Scientist: The target is the calponin-homology domain of human Nesprin-2: MSARKALLLWAQEQCATYESVNVTDFKSSWRNGMAFLAIIHALRPDLIDMKSVKHRSNKDNLREAFRIAEQELKIPRLLEPEDVDVVDPDEKSIMTYVAQFLQYSK

The starting antibody Fv is: VH: QVQLVQSGAEVKKPGASVKVSCKASGYTFTDYFIHWVRQAPGQGLEWVGWISAKYGSSFYAQKFRGRVTMTRDTSISTAYMELSRLRSDDTAVYYCARALTGKIRNFFVLYPWGRGTLVTVSS VL: QAVLTQPPSVSGAPGQRVTISCTGSSSNIGDGQDVHWYQQLPGTAPKLLIYEDNKRLSGVPDRFSGSKSGTSASLAITGLQAEDEADYYCQSYDILKLTVVFGGGTQLTVL

Modelled complex:
Amino acid sequence: MSARKALLLWAQEQCATYESVNVTDFKSSWRNGMAFLAIIHALRPDLIDMKSVKHRSNKDNLREAFRIAEQELKIPRLLEPEDVDVVDPDEKSIMTYVAQFLQYSK
Amino acid sequence: QVQLVQSGAEVKKPGASVKVSCKASGYTFTDYFIHWVRQAPGQGLEWVGWISAKYGSSFYAQKFRGRVTMTRDTSISTAYMELSRLRSDDTAVYYCARALTGKIRNFFVLYPWGRGTLVTVSS
Amino acid sequence: QAVLTQPPSVSGAPGQRVTISCTGSSSNIGDGQDVHWYQQLPGTAPKLLIYEDNKRLSGVPDRFSGSKSGTSASLAITGLQAEDEADYYCQSYDILKLTVVFGGGTQLTVL
């Protein structure tokens, strides 16, 4: 099984209970920031209020996710909101960042 | 012109620490990550880790975790790498290198490089 | 410590074409991670030649080219010149180990 497929399956598993989050790729699925917030919440439920994030812009969700991941999980800010909230974000960049969450979970 | 100027050669005894500096010029220091790579005499390149100049956060290769500390001082555009509990097999040239761009995709692409700092560990 | 595999040495005569292979694993090159190439002249720091598999840094001659397929990458040098005599390193990123990985290096000799 490729590293890409393994990482995608892992991300889907972390997001499985979050009805508004549907991870199918490492591109547009991440644009609104909800998948990052869901993964953080799945790993550390105390850090995210999932109810409040449904009313925020894509960039606000991304900014909060990246801030919390760095401050609380020590996952460096390799992405800026402007890298993800675009029409065609770079897949390898998103995979690189998501892989740090997988490493954290181990 | 983008430049990384490293501190001079160091001679240390086993058990000591060394702190190497890397002063950046010709670009906005906080826009790019700095990587550290070492090369033992006659050997290949070995990645040590990186530091975010903007945020100060760092990530170290597993081999060095617990012995390396990377810091920076944004007021003088300088990155530092400190390696503690030195052993003879830490003898190497230590390079700093900038990420090619501020974007994560090219974050692992190293350009430019400093000239290197020779650290010799001998008893 | 994931190390990409390169031949220890290659050689060619002036004007010839040489290739330097770089083989990784399914979590780096085989997962589609970019491959970069550096030239290191004796006594100097490494210098970026090729990034993102096949992109030349500005100022690098077009006789240097890169490619990637499966778990392997290749640096090709055509029109070999005496000044090409150097060590060459490939580099990628291992997404499962979260580590930058270099090849062991290839010493190119121009005969």
């Amino acid at each position: 099984m490729s590293a890409r497929k393994a990482l995608l399956l892992w991300a889907q598993e972390q997001c499985a209970t979050y009805e508004s989050v549907n991870v199918t790729d490492f591109k547009s699925s991440w644009r609104n920031g909800m998948a990052f917030l869901a993964i953080i919440h799945a790993l550390r439920p105390d850090l995210i209020d999932m109810k409040s994030v449904k009313h925020r812009s894509n960039k606000d969700n991304l900014r909060e996710a990246f801030r919390i991941a760095e401050q609380e999980l020590k996952i460096p800010r390799l992405l800026e909101p402007e890298d993800v909230d675009v029409v065609d974000p770079d897949e390898k960049s998103i995979m690189t960042y998501v892989a740090q969450f997988l490493q954290y979970s181990k | 012109q983008v430049q990384l100027v490293q501190s001079g050669a160091e001679v240390k005894k086993p058990g000591a620490s060394v702190k190497v500096s890397c002063k950046a010029s010709g670009y906005t220091f906080t826009d790019y990550f700095i990587h550290w790579v070492r090369q033992a005499p006659g050997q290949g390149l070995e990645w040590v880790g990186w530091i975010s100049a903007k945020y100060g956060s760092s990530f170290y290769a597993q081999k060095f975790r617990g012995r390396v500390t990377m810091t920076r001082d944004t007021s003088i555009s300088t990155a530092y790498m400190e390696l503690s509990r030195l052993r003879s097999d830490d003898t190497a040239v230590y390079y700093c290198a900038r990420a090619l761009t501020g974007k994560i995709r090219n974050f692992f692409v190293l350009y430019p490089w400093g000239r290197g700092t020779l650290v010799t560990v001998s008893s | 410590q994931a190390v990409l595999t390169q031949p220890p040495s290659v050689s060619g005569a002036p004007g010839q074409r040489v290739t330097i292979s770089c083989t990784g694993s399914s979590s780096n090159i085989g997962d589609g991670q970019d491959v970069h190439w550096y030239q290191q002249l004796p006594g100097t720091a490494p210098k970026l030649l090729i990034y993102e598999d096949n992109k030349r840094l500005s100022g690098v001659p077009d006789r240097f080219s890169g490619s990637k397929s499966g778990t392997s990458a290749s640096l090709a040098i055509t029109g070999l010149q005496a000044e090409d005599e150097a060590d060459y390193y490939c580099q990628s990123y291992d997404i499962l180990k979260l580590t930058v990985v270099f090849g062991g290096g290839t010493q190119l000799t121009v005969l």

How does it sit?

Colleague: Structures and outcomes here are computed, not measured, and numbering runs sequentially along each chain. Heavy-chain Phe33, Trp50, Ile104 and Phe107 surround target Leu78. Heavy-chain Lys54 and Arg105 form salt bridges with target Glu80 and Asp90, respectively, and light-chain Asp34 with target Lys92.

Scientist: With heavy-chain Tyr55 to Gln and Phe107 to Val, plus light-chain Leu98 to Val, would it hold more firmly?

Colleague: No, predicted binding is about the same, so the start remains the incumbent. Val107 leaves target Leu78 and bonds to target Glu80 disappear, perhaps offset by light-chain Tyr93 hydrogen-bonding target Gln100.

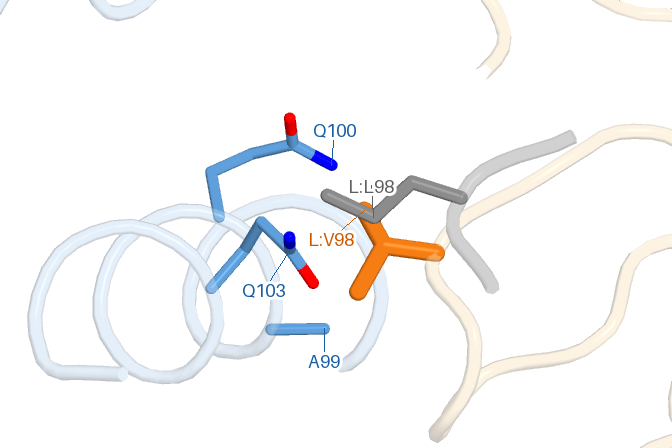
Light-chain Leu98 to Val (old gray, new orange) beside target Ala99, Gln100 and Gln103 (blue). Here and below, any dashes link polar atoms that lie close in one sampled model; the text counts only contacts that most of the models share.

Scientist: Do heavy-chain Ser57 to Ile and Arg105 to Asn, with light-chain Gly32 to Gln, enhance binding?

Colleague: No, they greatly reduce predicted binding. Neutral Asn105 loses the salt bridge to target Asp90, and Ile57 the hydrogen bond to target Glu70. Either could contribute.

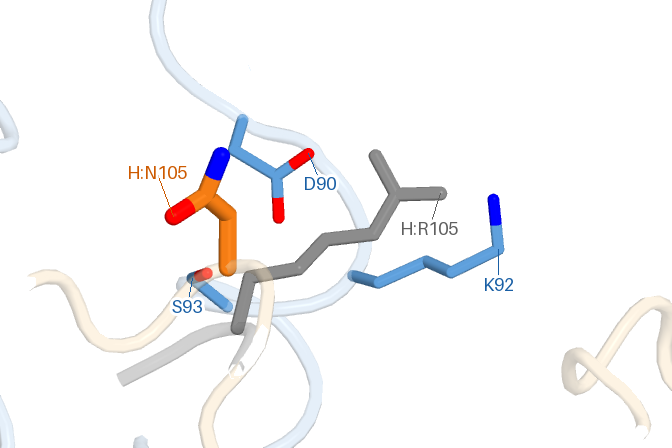
Heavy-chain Arg105 to Asn beside target Asp90, Lys92 and Ser93.

Scientist: Does a candidate with heavy-chain Lys103 to Gly and Phe107 to Leu, plus light-chain Val100 to Ile, retain, exceed or fall short of the incumbent's binding?

Colleague: It retains the predicted binding and is set aside. Gly103 loses a salt bridge to target Asp83 and Leu107 only grazes target Leu78, suggesting neither original contact is essential.

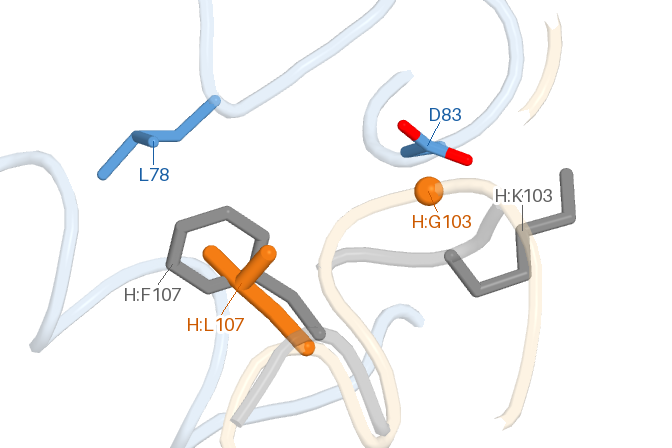
Heavy-chain Phe107 to Leu and Lys103 to Gly beside target Leu78 and Asp83.

Scientist: Does binding improve with heavy-chain Ser57 to Asp and Ile104 to Val?

Colleague: Yes, predicted binding improves greatly, making this the incumbent. Asp57 hydrogen-bonds the backbone of target Arg77 and pairs with its charge, apparently outweighing repulsion from target Glu70. The smaller Val104 keeps target Leu78 but loses Thr96. Neither change is tested alone.

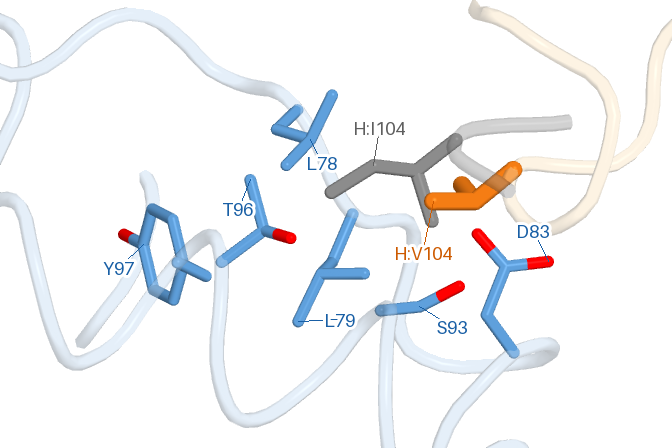
Heavy-chain Ile104 to Val beside target Leu78, Leu79, Ser93 and Thr96.

Scientist: Would heavy-chain Asn106 to His and Phe107 to Met, with light-chain Leu98 to Val, give a firmer hold?

Colleague: Yes, the modelled hold is firmer, and all three carry forward. Flexible Met107 still meets target Leu78. Val98 withdraws from target Gln100 and Gln103, which heavy-chain Phe59 now touches. That repacking may help, although heavy-chain Asp57 loses its salt bridge.

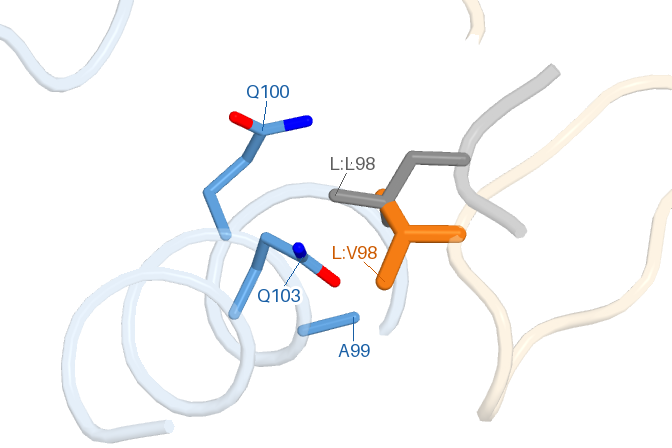
Light-chain Leu98 to Val beside target Ala99, Gln100 and Gln103.

Scientist: Do heavy-chain Tyr55 to Glu and light-chain Asp31 to Tyr enhance binding?

Colleague: No, predicted binding is essentially unaltered, and the incumbent stays. Glu55 approaches the acidic target Glu70 and Glu80, while Tyr31 trades hydrogen bonds for packing against target Met95. The contacts don't explain why this costs so little.

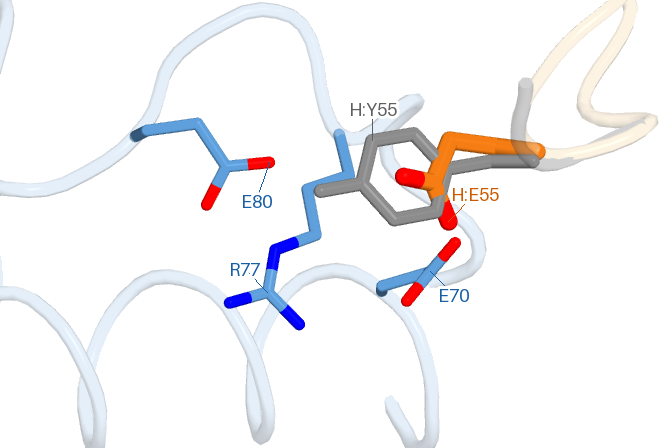
Heavy-chain Tyr55 to Glu beside target Glu70, Arg77 and Glu80.

Scientist: How do heavy-chain Phe33 to Ser and Asp57 to Phe, with light-chain Leu96 to Ile, compare with the incumbent?

Colleague: They fall far short in predicted binding. Small Ser33 no longer reaches target Leu78, Phe57 loses the bond to target Arg77's backbone, and Ile96 its backbone bond to target Lys106.

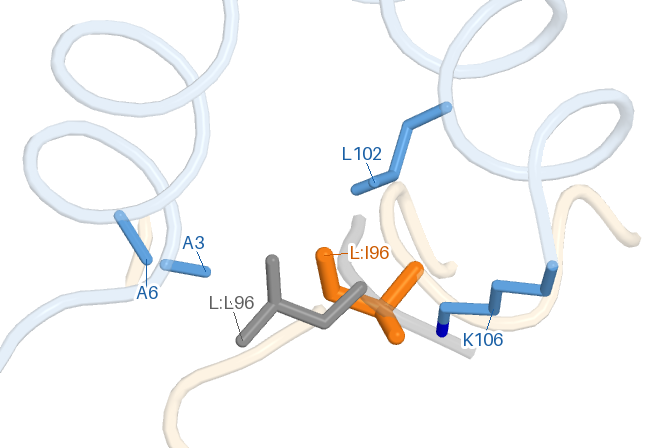
Light-chain Leu96 to Ile beside target Ala3 and Lys106.

Scientist: Is binding improved by heavy-chain Asp57 to Asn, Arg105 to Glu and Met107 to Leu?

Colleague: No, computed binding declines. Asn57 bonds target Glu70 instead of Arg77, and Glu105 puts an acid against target Asp90, ending the salt bridge. Leu107 keeps target Leu78, but heavy-chain Phe33 and Trp50 lose it.

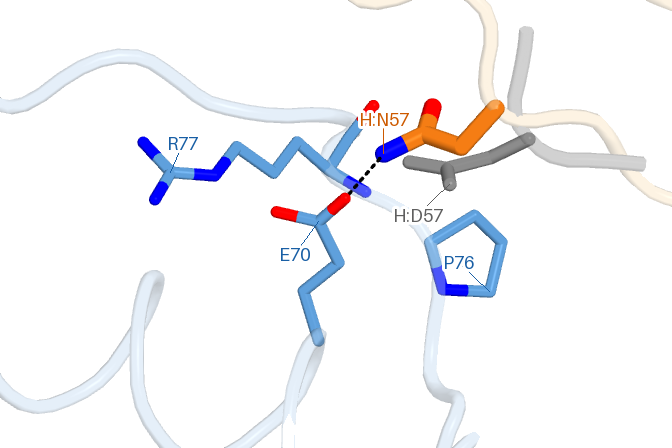
Heavy-chain Asp57 to Asn beside target Glu70, Pro76 and Arg77.

Scientist: Would heavy-chain Ser58 to Leu, with light-chain Asp31 to Ile and Val98 to Ile, hold more firmly?

Colleague: No, far less firmly in the prediction. Nonpolar Ile31 loses hydrogen bonds to the backbone of target Ala3 and Arg4. Tyrosine there loses them too without an overall decline, so the contacts leave this drop partly unexplained.

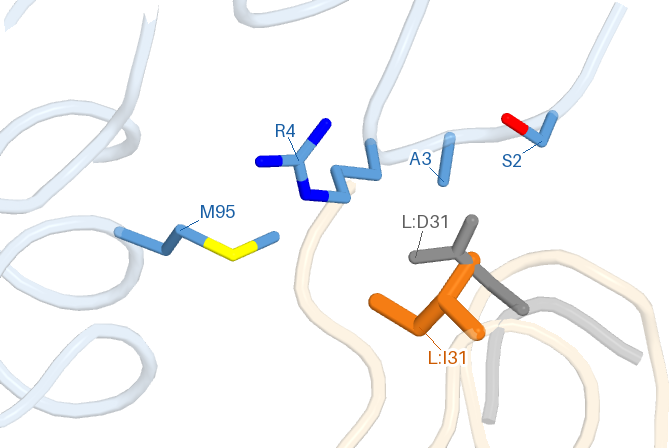
Light-chain Asp31 to Ile beside target Ala3 and Arg4.

Scientist: Do heavy-chain Asp57 to Tyr and light-chain Asp34 to Thr enhance binding?

Colleague: No, they sharply reduce modelled binding. Tyr57 gives up the bond to target Arg77's backbone, and Thr34 touches target Lys92 without pairing with its charge. Packing seems a poor substitute for these polar links.

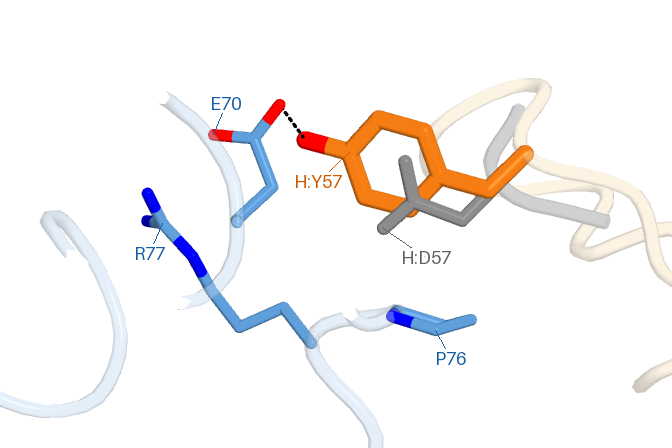
Heavy-chain Asp57 to Tyr beside target Glu70, Pro76 and Arg77.

Scientist: Do heavy-chain Tyr55 to Asp, Val104 to Ile and Arg105 to Leu match, exceed or trail the incumbent?

Colleague: They trail it in predicted binding. Leu105 loses the bonds to target Asp90 and Ser93, while Asp55 abandons target Arg77 and Glu80. Ile104 keeps most of valine's packing.

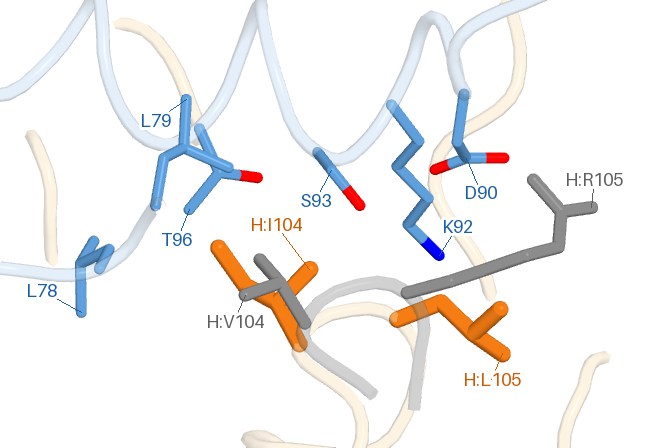
Heavy-chain Val104 to Ile and Arg105 to Leu beside target Leu78, Asp90 and Ser93.

Scientist: Does binding improve with heavy-chain Val104 to Ile, plus light-chain Asp31 to Glu and Val98 to Leu?

Colleague: No, expected binding is on a par, so the incumbent stays. Ile104 touches the same residues as valine, Glu31 finds a hydrogen bond to target Ser2, and Leu98 takes over target Gln100 and Gln103 from heavy-chain Phe59. These look like even trades.

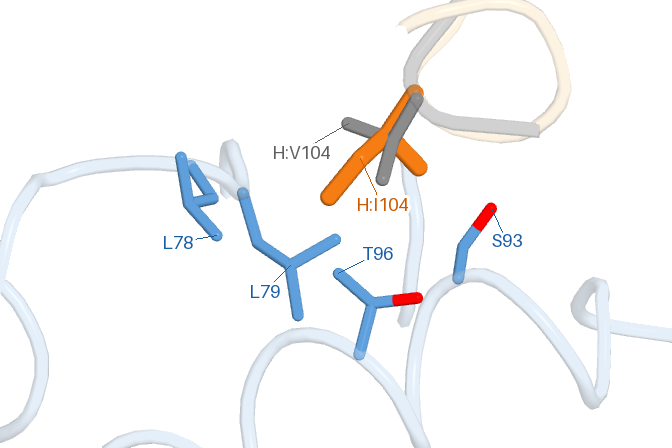
Heavy-chain Val104 to Ile beside target Leu78, Leu79, Ser93 and Thr96.

Scientist: Would heavy-chain Lys103 to Ser and Val109 to Ile, with light-chain Gly32 to Asp, tighten the hold?

Colleague: Yes, slightly, by prediction, and this becomes the incumbent. Neither heavy-chain position has a lasting target contact before or after. Asp32 replaces light-chain Asp31 against target Arg4. Opposite charges may help, though no salt bridge appears.

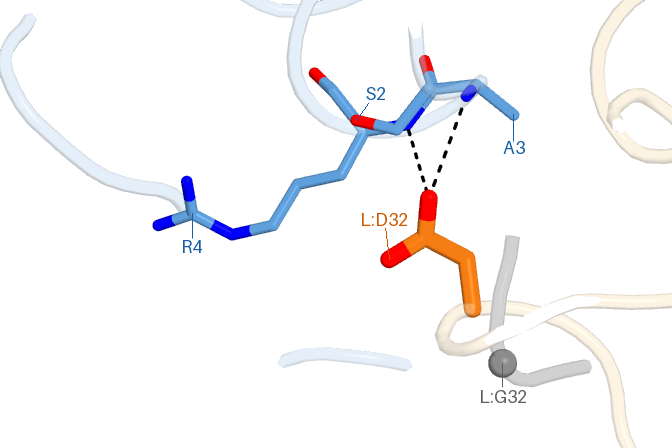
Light-chain Gly32 to Asp beside target Ser2, Ala3 and Arg4.

Scientist: Do heavy-chain Asp57 to Phe and light-chain Leu96 to Trp enhance binding?

Colleague: No, predicted binding drops steeply. Bulky Trp96 adds contacts with target Leu7 and Leu102, but Phe57 loses the hydrogen bond to target Arg77, and heavy-chain Tyr55 leaves that arginine too.

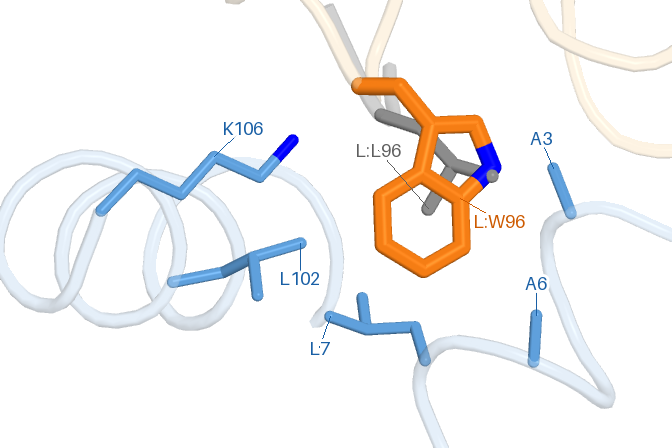
Light-chain Leu96 to Trp beside target Ala3, Ala6, Leu7 and Leu102.

Scientist: Where do heavy-chain Tyr55 to Arg, Asp57 to Asn and Val104 to Ile stand against the incumbent?

Colleague: Far short of its computed binding. Arg55 takes target Glu80 from heavy-chain Lys54 but sits near the positive target Arg77, whose backbone Asn57 fails to bond. Ile104's added contact with target Leu79 apparently cannot compensate.

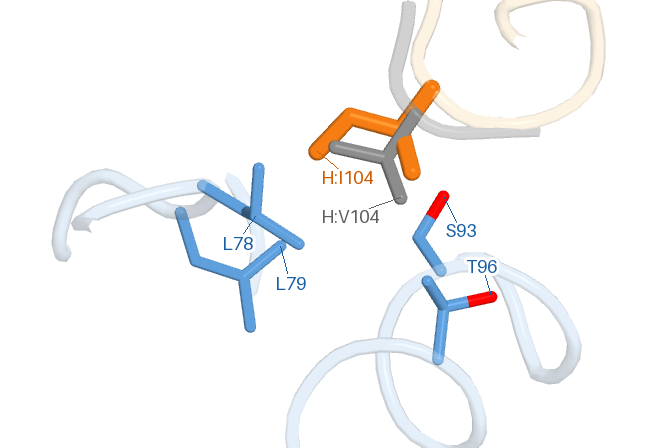
Heavy-chain Val104 to Ile beside target Leu78, Leu79, Ser93 and Thr96.

Scientist: Which design is best overall?

Colleague: The incumbent, predicted to bind far better than the start. It carries heavy-chain Asp57, Ser103, Val104, His106, Met107 and Ile109, with light-chain Asp32 and Val98: VH: QVQLVQSGAEVKKPGASVKVSCKASGYTFTDYFIHWVRQAPGQGLEWVGWISAKYGDSFYAQKFRGRVTMTRDTSISTAYMELSRLRSDDTAVYYCARALTGSVRHMFILYPWGRGTLVTVSS VL: QAVLTQPPSVSGAPGQRVTISCTGSSSNIGDDQDVHWYQQLPGTAPKLLIYEDNKRLSGVPDRFSGSKSGTSASLAITGLQAEDEADYYCQSYDILKVTVVFGGGTQLTVL

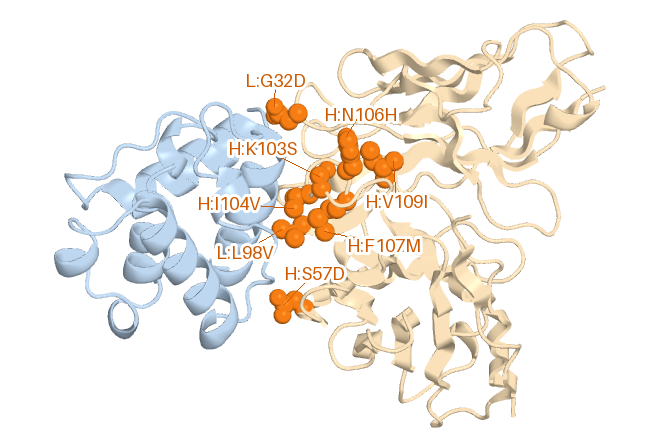
The final complex, target pale blue and binder pale orange, with changed side chains as orange spheres.

Scientist: What does this target want from a binder?

Colleague: The predictions favor heavy-chain Asp57 bonding target Arg77's backbone and heavy-chain Arg105 pairing with target Asp90. They also favor hydrophobic side chains at heavy-chain 33, 50, 104 and 107 around target Leu78, and complementary charges from heavy-chain Lys54 to target Glu80 and light-chain Asp34 to target Lys92. Heavy-chain 103 appears tolerant.

Avoid replacing heavy-chain Asp57, even with asparagine or an aromatic ring, or removing the positive charge at heavy-chain 105. Every such candidate is predicted to bind worse, although the changes always come in groups, so each residue's role remains an inference.